Substitutions in a minibinder against a bacteriocin immunity protein

The target was a bacteriocin immunity protein from Companilactobacillus.

Target sequence: MKTNQEKVDEMMNQLSTAFSDPEVKKYSELKDLIFKAATELEKNGNVDLVSSRLSKKMTIYYLSHKKEFPRAAVDLFNQISQRRMKYDSTALAAIMLPVVF

Starting binder: SQEEEFEQLKRIFKDERLNLTLKEIKDNAEYFEEKVKNDDLDIDFLIFYLFIVVQLMFILVLQSETGSEEKEKIYIKLDDAAEKILKKIKEKQQ

Here is the predicted structure of the unmutated complex.
């Protein structure tokens, strides 16, 4: 089982890989989102929270800039969304129990 | 309590201002309805699109105190797109 520091190091590596990607560098807003997530993660060490916040920001960016979302951003999104999905699945279950669609 | 967890989760989802209008969700539902017809999508893009579509469904559910016919129609489009994406993922994993 991974320690919190190992999870932080893993996510920092994923952020660094995406941030350094030549295609990601073309899109300043996308680069900024990744940089700020790395800064936040270094500051608070909360992988689950930073993953949730970054995936939301990347979603909004993607929906507004669909042609400006390179493969490296897709890869980062999928990597962090594994954690967000676990977190959000619990949230979704709690929300949907009282709601009729 | 489940009510405290629910309120905490609502706060977490609103923390970063997911300001999608019903129209924006509808336009994206139509976009993904068309996008899923593309048979050349690799598995990483299919997984990515699935996460986005599920997130849109989640945002739609959280927006309104009451359901509407328009909201229900949009949800059905997103759900149909998600099911089609899942089918394509399963086909590629064979």
């Amino acid at each position: 089982m991974k320690t919190n520091q190992e999870k932080v190091d893993e996510m920092m590596n994923q952020l660094s890989t995406a941030f350094s990607d030549p295609e990601v560098k073309k899109y300043s807003e996308l680069k900024d989102l990744i940089f700020k997530a790395a800064t936040e993660l270094e500051k608070n060490g909360n992988v689950d929270l930073v993953s949730s916040r970054l995936s939301k920001k990347m979603t909004i960016y993607y929906l507004s800039h669909k042609k400006e979302f390179p493969r490296a951003a897709v890869d980062l999104f999928n990597q962090i969304s594994q954690r967000r999905m676990k977190y959000d699945s619990t949230a979704l279950a709690a929300i949907m129990l009282p709601v009729v669609f | 309590s489940q009510e405290e967890e629910f309120e905490q989760l609502k706060r977490i989802f609103k923390d970063e201002r997911l300001n999608l209008t019903l129209k924006e969700i509808k336009d994206n539902a139509e976009y993904f309805e068309e996008k899923v017809k593309n048979d050349d999508l690799d598995i990483d893009f299919l997984i990515f699109y699935l996460f986005i579509v599920v997130q849109l469904m989640f945002i739609l559910v959280l927006q309104s105190e009451t359901g509407s016919e328009e909201k229900e129609k949009i949800y059905i489009k997103l759900d149909d797109a998600a099911e089609k994406i899942l089918k394509k993922i399963k086909e590629k994993q064979q």

All structures and binding changes were predicted by computation rather than measured.

1. The first binder mutant carried alanine in place of Ile12, valine in place of Ile52 and phenylalanine in place of Tyr75. Ile12 had formed a backbone hydrogen bond with target Lys56, Ile52 had touched target Thr59, Tyr62 and Phe77, and Tyr75 had lacked a stable partner. The set was predicted to be neutral, so the starting design remained the running best. Ala12 met target Ser52, Val52 kept only Phe77, and binder Gln55 moved its hydrogen bond from target Thr59 to Ser55, a rearrangement that perhaps offset the lost packing.

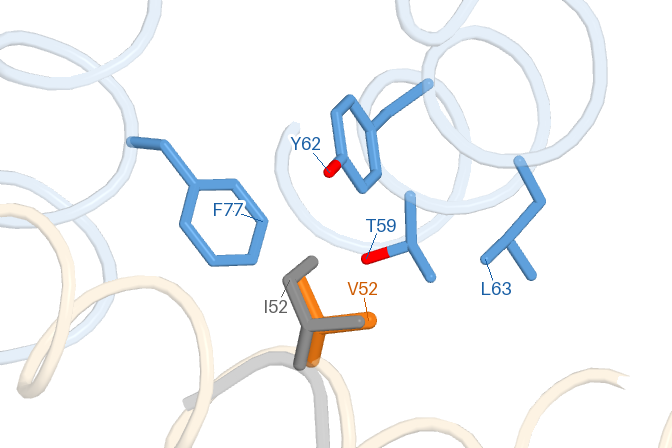
Valine (orange) in place of binder Ile52 (gray), with target Thr59, Tyr62, Leu63 and Phe77 (blue). Only one of the repeated predictions is pictured each time, with dashes for its possible hydrogen bonds; the text follows the consensus of the predictions, so the two can differ.

2. This mutant had tyrosine in place of Leu20, leucine in place of Val61 and tryptophan in place of Leu62. Leu20 had rested on target Ile60, while the other two had grazed target Ile95. The substitutions were predicted to weaken binding and were dropped. Tyr20 lay against target Leu63, Leu61 brushed the target's C-terminal residues, and Trp62 found no lasting partner. The added bulk may have unsettled the fit.

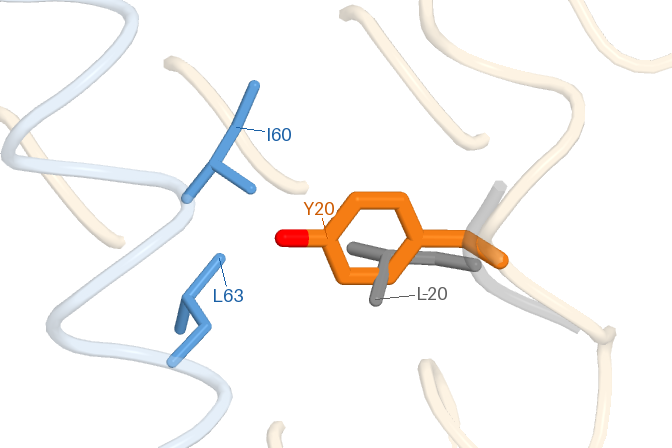
Tyrosine in place of binder Leu20, with target Ile60 and Leu63 and the old binder superimposed on the new pose.

3. Tyrosine was tried in place of Ile12, the first-helix residue with a backbone hydrogen bond to target Lys56. It was predicted to be tolerated but was not kept. Tyr12 lay against Lys56 and hydrogen-bonded to target Ser55, while binder Phe58 left target Leu92, so gains and losses may have cancelled.

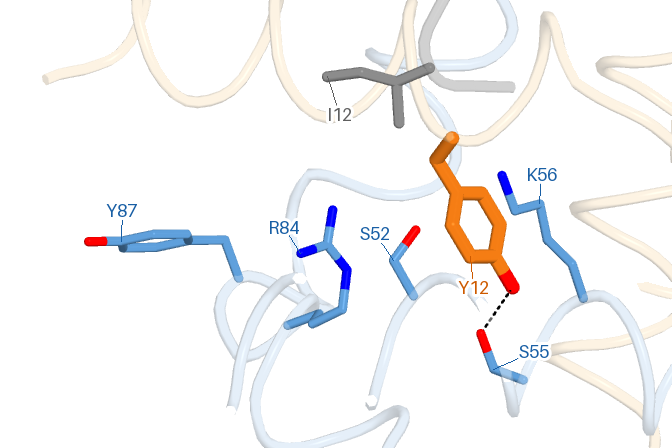
Tyrosine in place of binder Ile12, with target Ser52, Ser55 and Lys56.

4. Serine in place of Tyr31 was paired with valine in place of Phe58. Tyr31 had leaned on target Lys66, and Phe58 on target Leu92 and Ile95. The pair was predicted to be deleterious and was discarded. Ser31 scarcely reached Lys66 and Val58 had no persistent contact, suggesting that the shorter side chains could not cover the same surface as the rings.

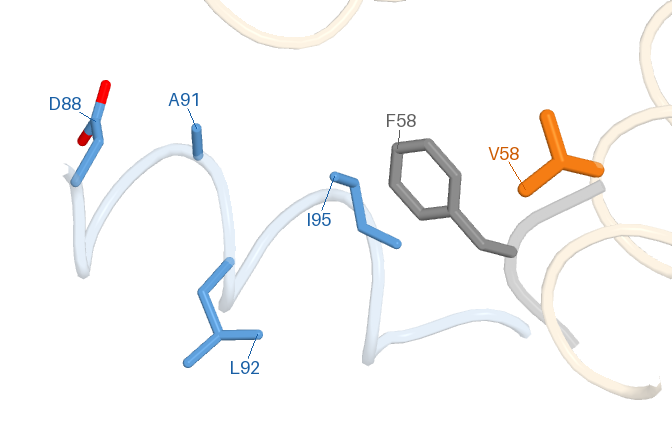
Valine in place of binder Phe58, with target Ala91, Leu92 and Ile95.

5. Next came glutamate in place of Leu20, isoleucine in place of Tyr31 and tyrosine in place of Asp44. The first two positions had touched target Ile60 and Lys66, respectively, and Asp44 had formed a salt bridge with target Arg71 and a backbone hydrogen bond with target Asn78. The mutant was predicted to weaken binding greatly and was set aside. It could not be placed reliably on the target. A charge beside hydrophobic Ile60 was one possible cause.

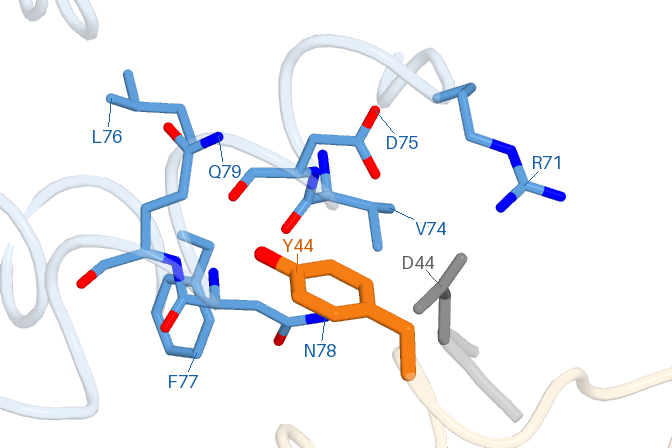
Tyrosine in place of binder Asp44, overlaid on the earlier pose, with target Arg71, Asp75 and Asn78.

6. Tyrosine in place of Glu16 accompanied lysine in place of Leu20. Glu16 had formed a salt bridge with target Arg53, and Leu20 had covered target Ile60. The pair was predicted to be severely damaging and was rejected. Its binding geometry was uncertain. Every mutant replacing Leu20 had fared worse, hinting that this loop position suited an aliphatic residue, although it was never changed alone.

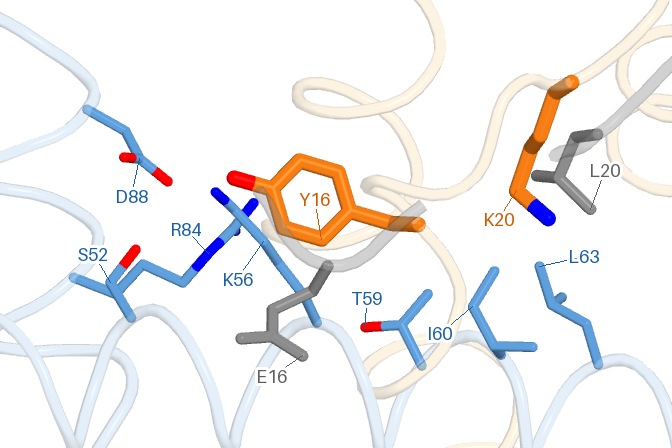
Tyrosine and lysine in place of binder Glu16 and Leu20, overlaid on the earlier pose, with target Lys56, Ile60 and Leu63.

7. Isoleucine was introduced in place of Phe48, a third-helix residue nestled among target Tyr62, Phe69, Val74 and Phe77. This substitution alone was predicted to weaken binding sharply and was not retained. No dependable complex emerged. The largely aromatic patch probably needed a broad, flat ring that a branched side chain could not imitate, however hydrophobic.

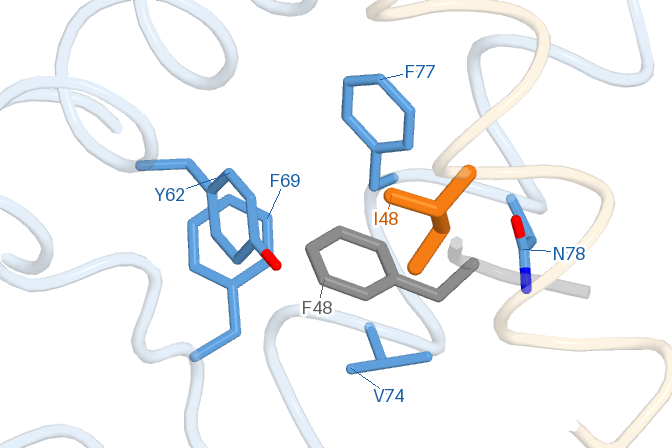
Isoleucine in place of binder Phe48, with target Tyr62, Phe69, Val74 and Phe77.

8. This mutant combined methionine in place of Phe51, lysine in place of Gln55 and tryptophan in place of Tyr75. Phe51 had contacted target Phe77, Ser81 and Met85, Gln55 had hydrogen-bonded to target Thr59, and Tyr75 had no regular partner. The combination was predicted to be strongly deleterious and was dropped. Its contacts could not be assigned, but Lys55 may have been repelled by target Lys56, or the ring of Phe51 may have been needed.

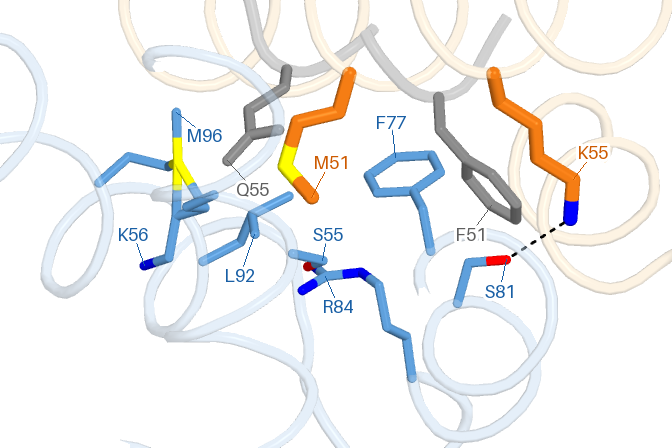
Methionine and lysine in place of binder Phe51 and Gln55, with target Ser55, Lys56, Phe77 and Ser81.

9. Histidine was tried in place of Asn19, a loop residue without a lasting target contact. It was predicted to strengthen binding, and the mutant became the running best. His19 only grazed target Ile60, but binder Phe13 and Leu18 gained backbone hydrogen bonds with target Lys56, and Leu18 met target Lys57. The benefit was probably indirect, arising as neighbouring residues settled differently.

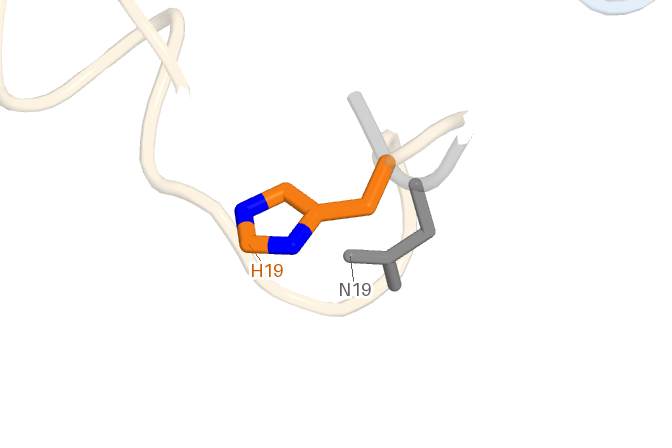
Histidine in place of binder Asn19, with no target residue near enough to be drawn.

10. The next mutant had lysine in place of Ile47, phenylalanine in place of Ile59 and arginine in place of Tyr75. Ile59 had rested on target Lys56, while Ile47 and Tyr75 had brushed target Asn78 and Met96, respectively. The set was predicted to be beneficial and was carried forward. Phe59 spanned target Lys56 and Ile60, Lys47 stayed marginal, and Arg75 had no stable partner. Binder Glu5 and Glu16 gained salt bridges with target Arg84 and Arg53. The ring's wider reach may have helped, but its contribution was not isolated.

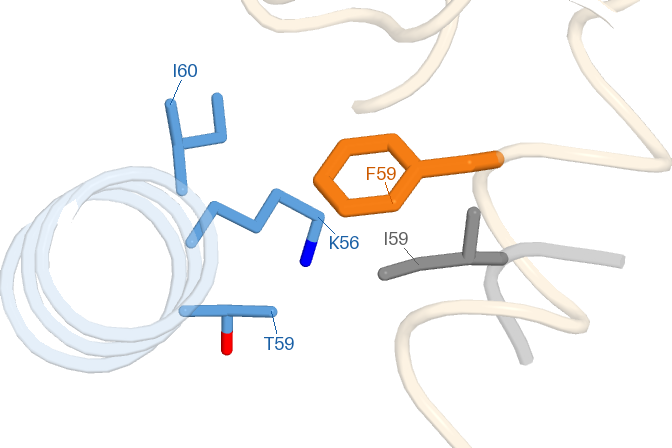
Phenylalanine in place of binder Ile59, with target Lys56, Thr59 and Ile60.

11. Valine in place of Ile52 was combined with asparagine in place of Gln55. Both original residues had touched target Thr59, with Ile52 also meeting target Phe77 and Gln55 hydrogen-bonding to target Ser55 and Lys56. The pair was predicted to be advantageous and entered the running best. Val52 retained Phe77, Asn55 hydrogen-bonded to Thr59 and the Ser55 backbone, and binder Leu9 settled against target Leu49, Ser52 and Arg53. The two shorter side chains may together have allowed a closer fit.

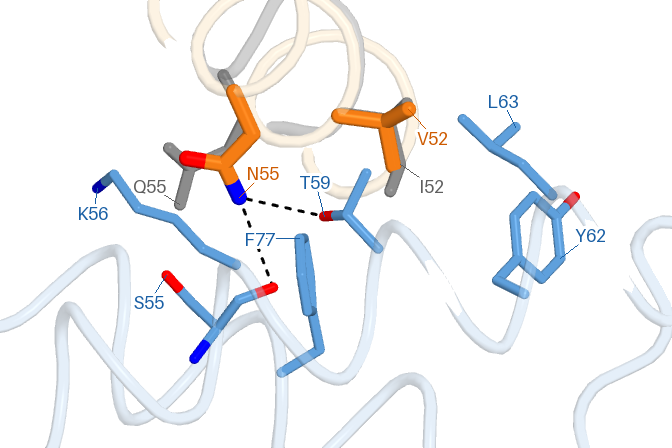
Valine and asparagine in place of binder Ile52 and Gln55, with target Ser55, Lys56, Thr59 and Phe77.

12. Alanine in place of Asp44 came with tyrosine in place of Asp79. Asp44 had paired with target Arg71 while lying near target Asp75, and Asp79 had made no consistent contact. The mutant was predicted to be neutral and was not adopted. Ala44 kept the backbone hydrogen bond with target Asn78, and Tyr79 skimmed target Met96. Relief of repulsion from Asp75 may have balanced the lost salt bridge.

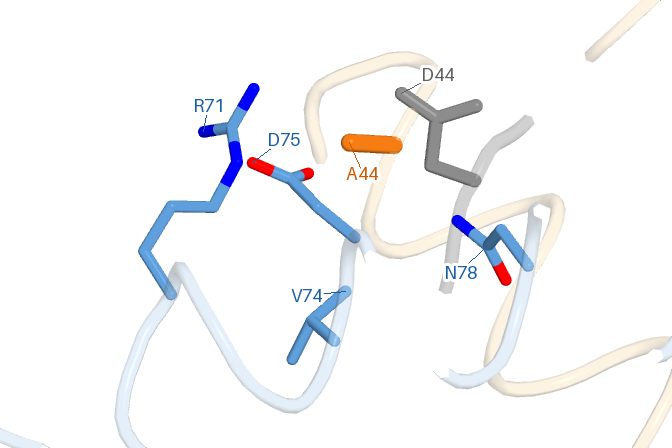
Alanine in place of binder Asp44, with target Arg71, Asp75 and Asn78.

13. This mutant carried asparagine in place of Glu5, tryptophan in place of Tyr31 and arginine in place of Phe48. Glu5 had paired with target Arg84, Tyr31 had leaned on target Lys67, and Phe48 had occupied the aromatic patch. The set was predicted to be highly damaging and was discarded. No trustworthy arrangement was obtained. Arginine was the likeliest cause, since it brought charge to a hydrophobic site where even isoleucine had fared badly.

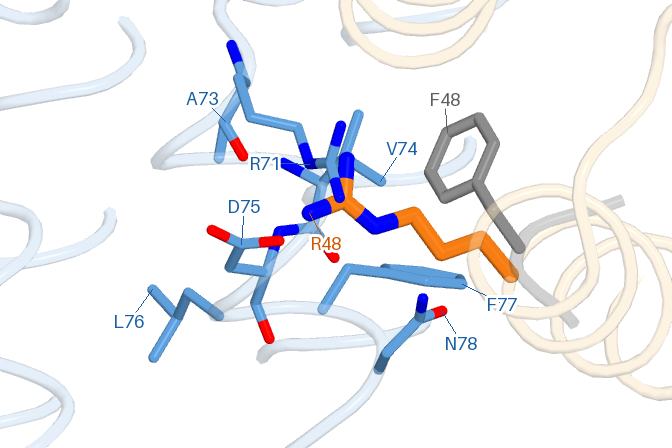
Arginine in place of binder Phe48, overlaid on the earlier pose, with target Val74, Phe77 and Asn78.

14. Lysine was introduced in place of Leu86, a fourth-helix residue with no regular target partner. It was predicted to leave binding essentially unchanged, and the running best stood. Lys86 likewise made no lasting contact, which probably explained the result.

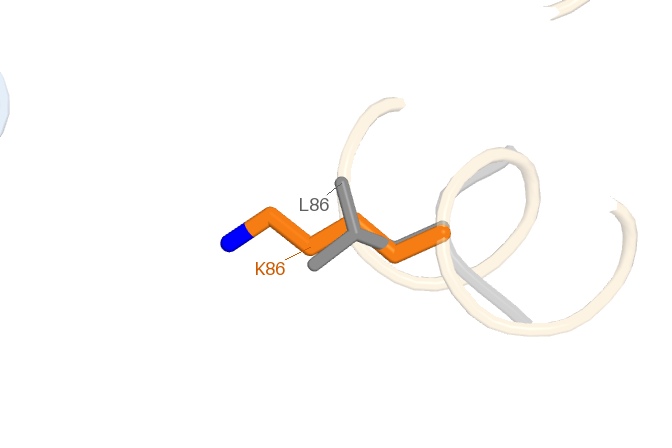
Lysine in place of binder Leu86, with the old binder superimposed on the new pose and no target residue near enough to be drawn.

15. Asparagine in place of Glu5 was paired with alanine in place of Val61. Glu5 had bridged to target Arg84 while sitting near target Asp48, and Val61 had touched target Phe101. The pair was predicted to be tolerated but was not kept. Neither new residue held a contact, although binder Leu50 reached target Met96. That gain and reduced repulsion from Asp48 may have compensated.

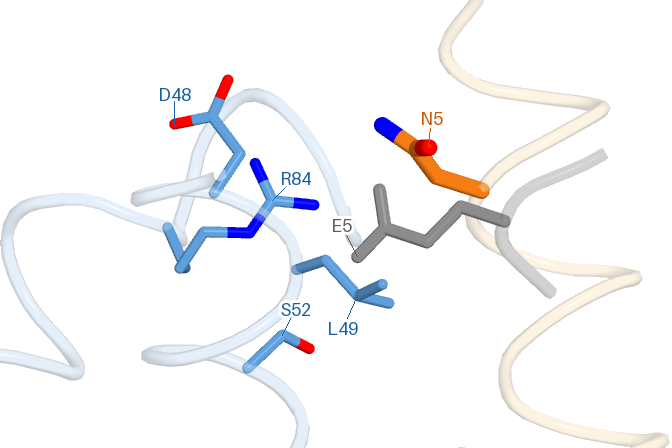
Asparagine in place of binder Glu5, with target Asp48, Leu49, Ser52 and Arg84.

16. Tryptophan was tried in place of Phe51, which had lain along target Phe77, Asn78, Ser81, Gln82 and Met85. It was predicted to be neutral and was not retained. Trp51 kept these partners except Asn78, and binder Glu5 lost its salt bridge with target Arg84. The site apparently accommodated a larger ring without rewarding it.

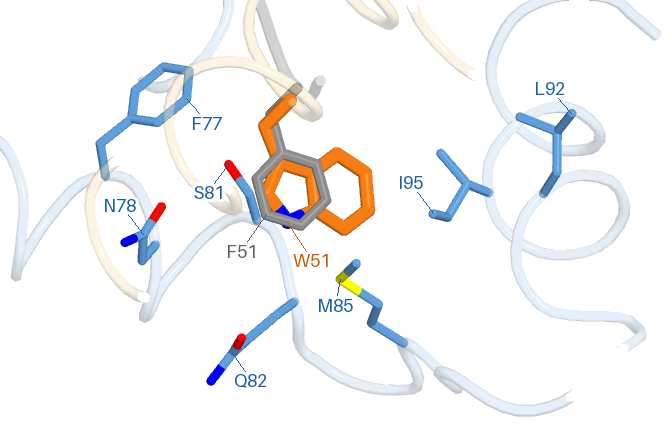
Tryptophan in place of binder Phe51, with target Phe77, Ser81, Gln82 and Met85.

The overall best was mutant 11, which had accumulated His19, Lys47, Val52, Asn55, Phe59 and Arg75. Its interface was modelled with confidence, and it was predicted to bind far better than the starting design.

Final binder: SQEEEFEQLKRIFKDERLHLTLKEIKDNAEYFEEKVKNDDLDIDFLKFYLFVVVNLMFFLVLQSETGSEEKEKIRIKLDDAAEKILKKIKEKQQ

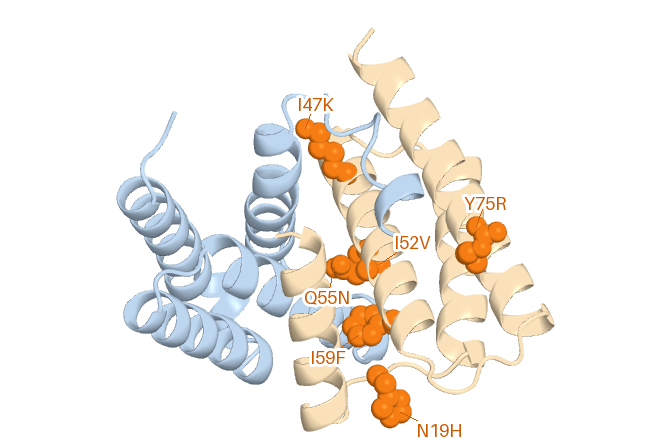
The final complex, with the target pale blue, the binder pale orange and side chains that differ from the start as orange spheres.

The predictions favored an interface centred on the binder's third helix. The clearest preference was for phenylalanine at position 48, against target Tyr62, Phe69, Val74 and Phe77. Binder position 51 accepted phenylalanine or tryptophan. Compact valine at 52, hydrogen-bonding asparagine at 55 and phenylalanine at 59, over target Lys56 and Ile60, were favored too, though only tested in combinations. Alongside this helix, binder Leu9 and Phe13 supplied hydrophobic packing, Glu16 paired with target Arg53 and Lys57, and His19 seemed to help position the loop.

The predictions argued most directly against removing the ring of binder Phe48. Less certainly, because the substitutions came in groups, they disfavored charge at binder position 20, lysine at 55 and small residues at 31 and 58. The salt bridges of binder Glu5 and Asp44, each close to an acidic target residue, appeared dispensable.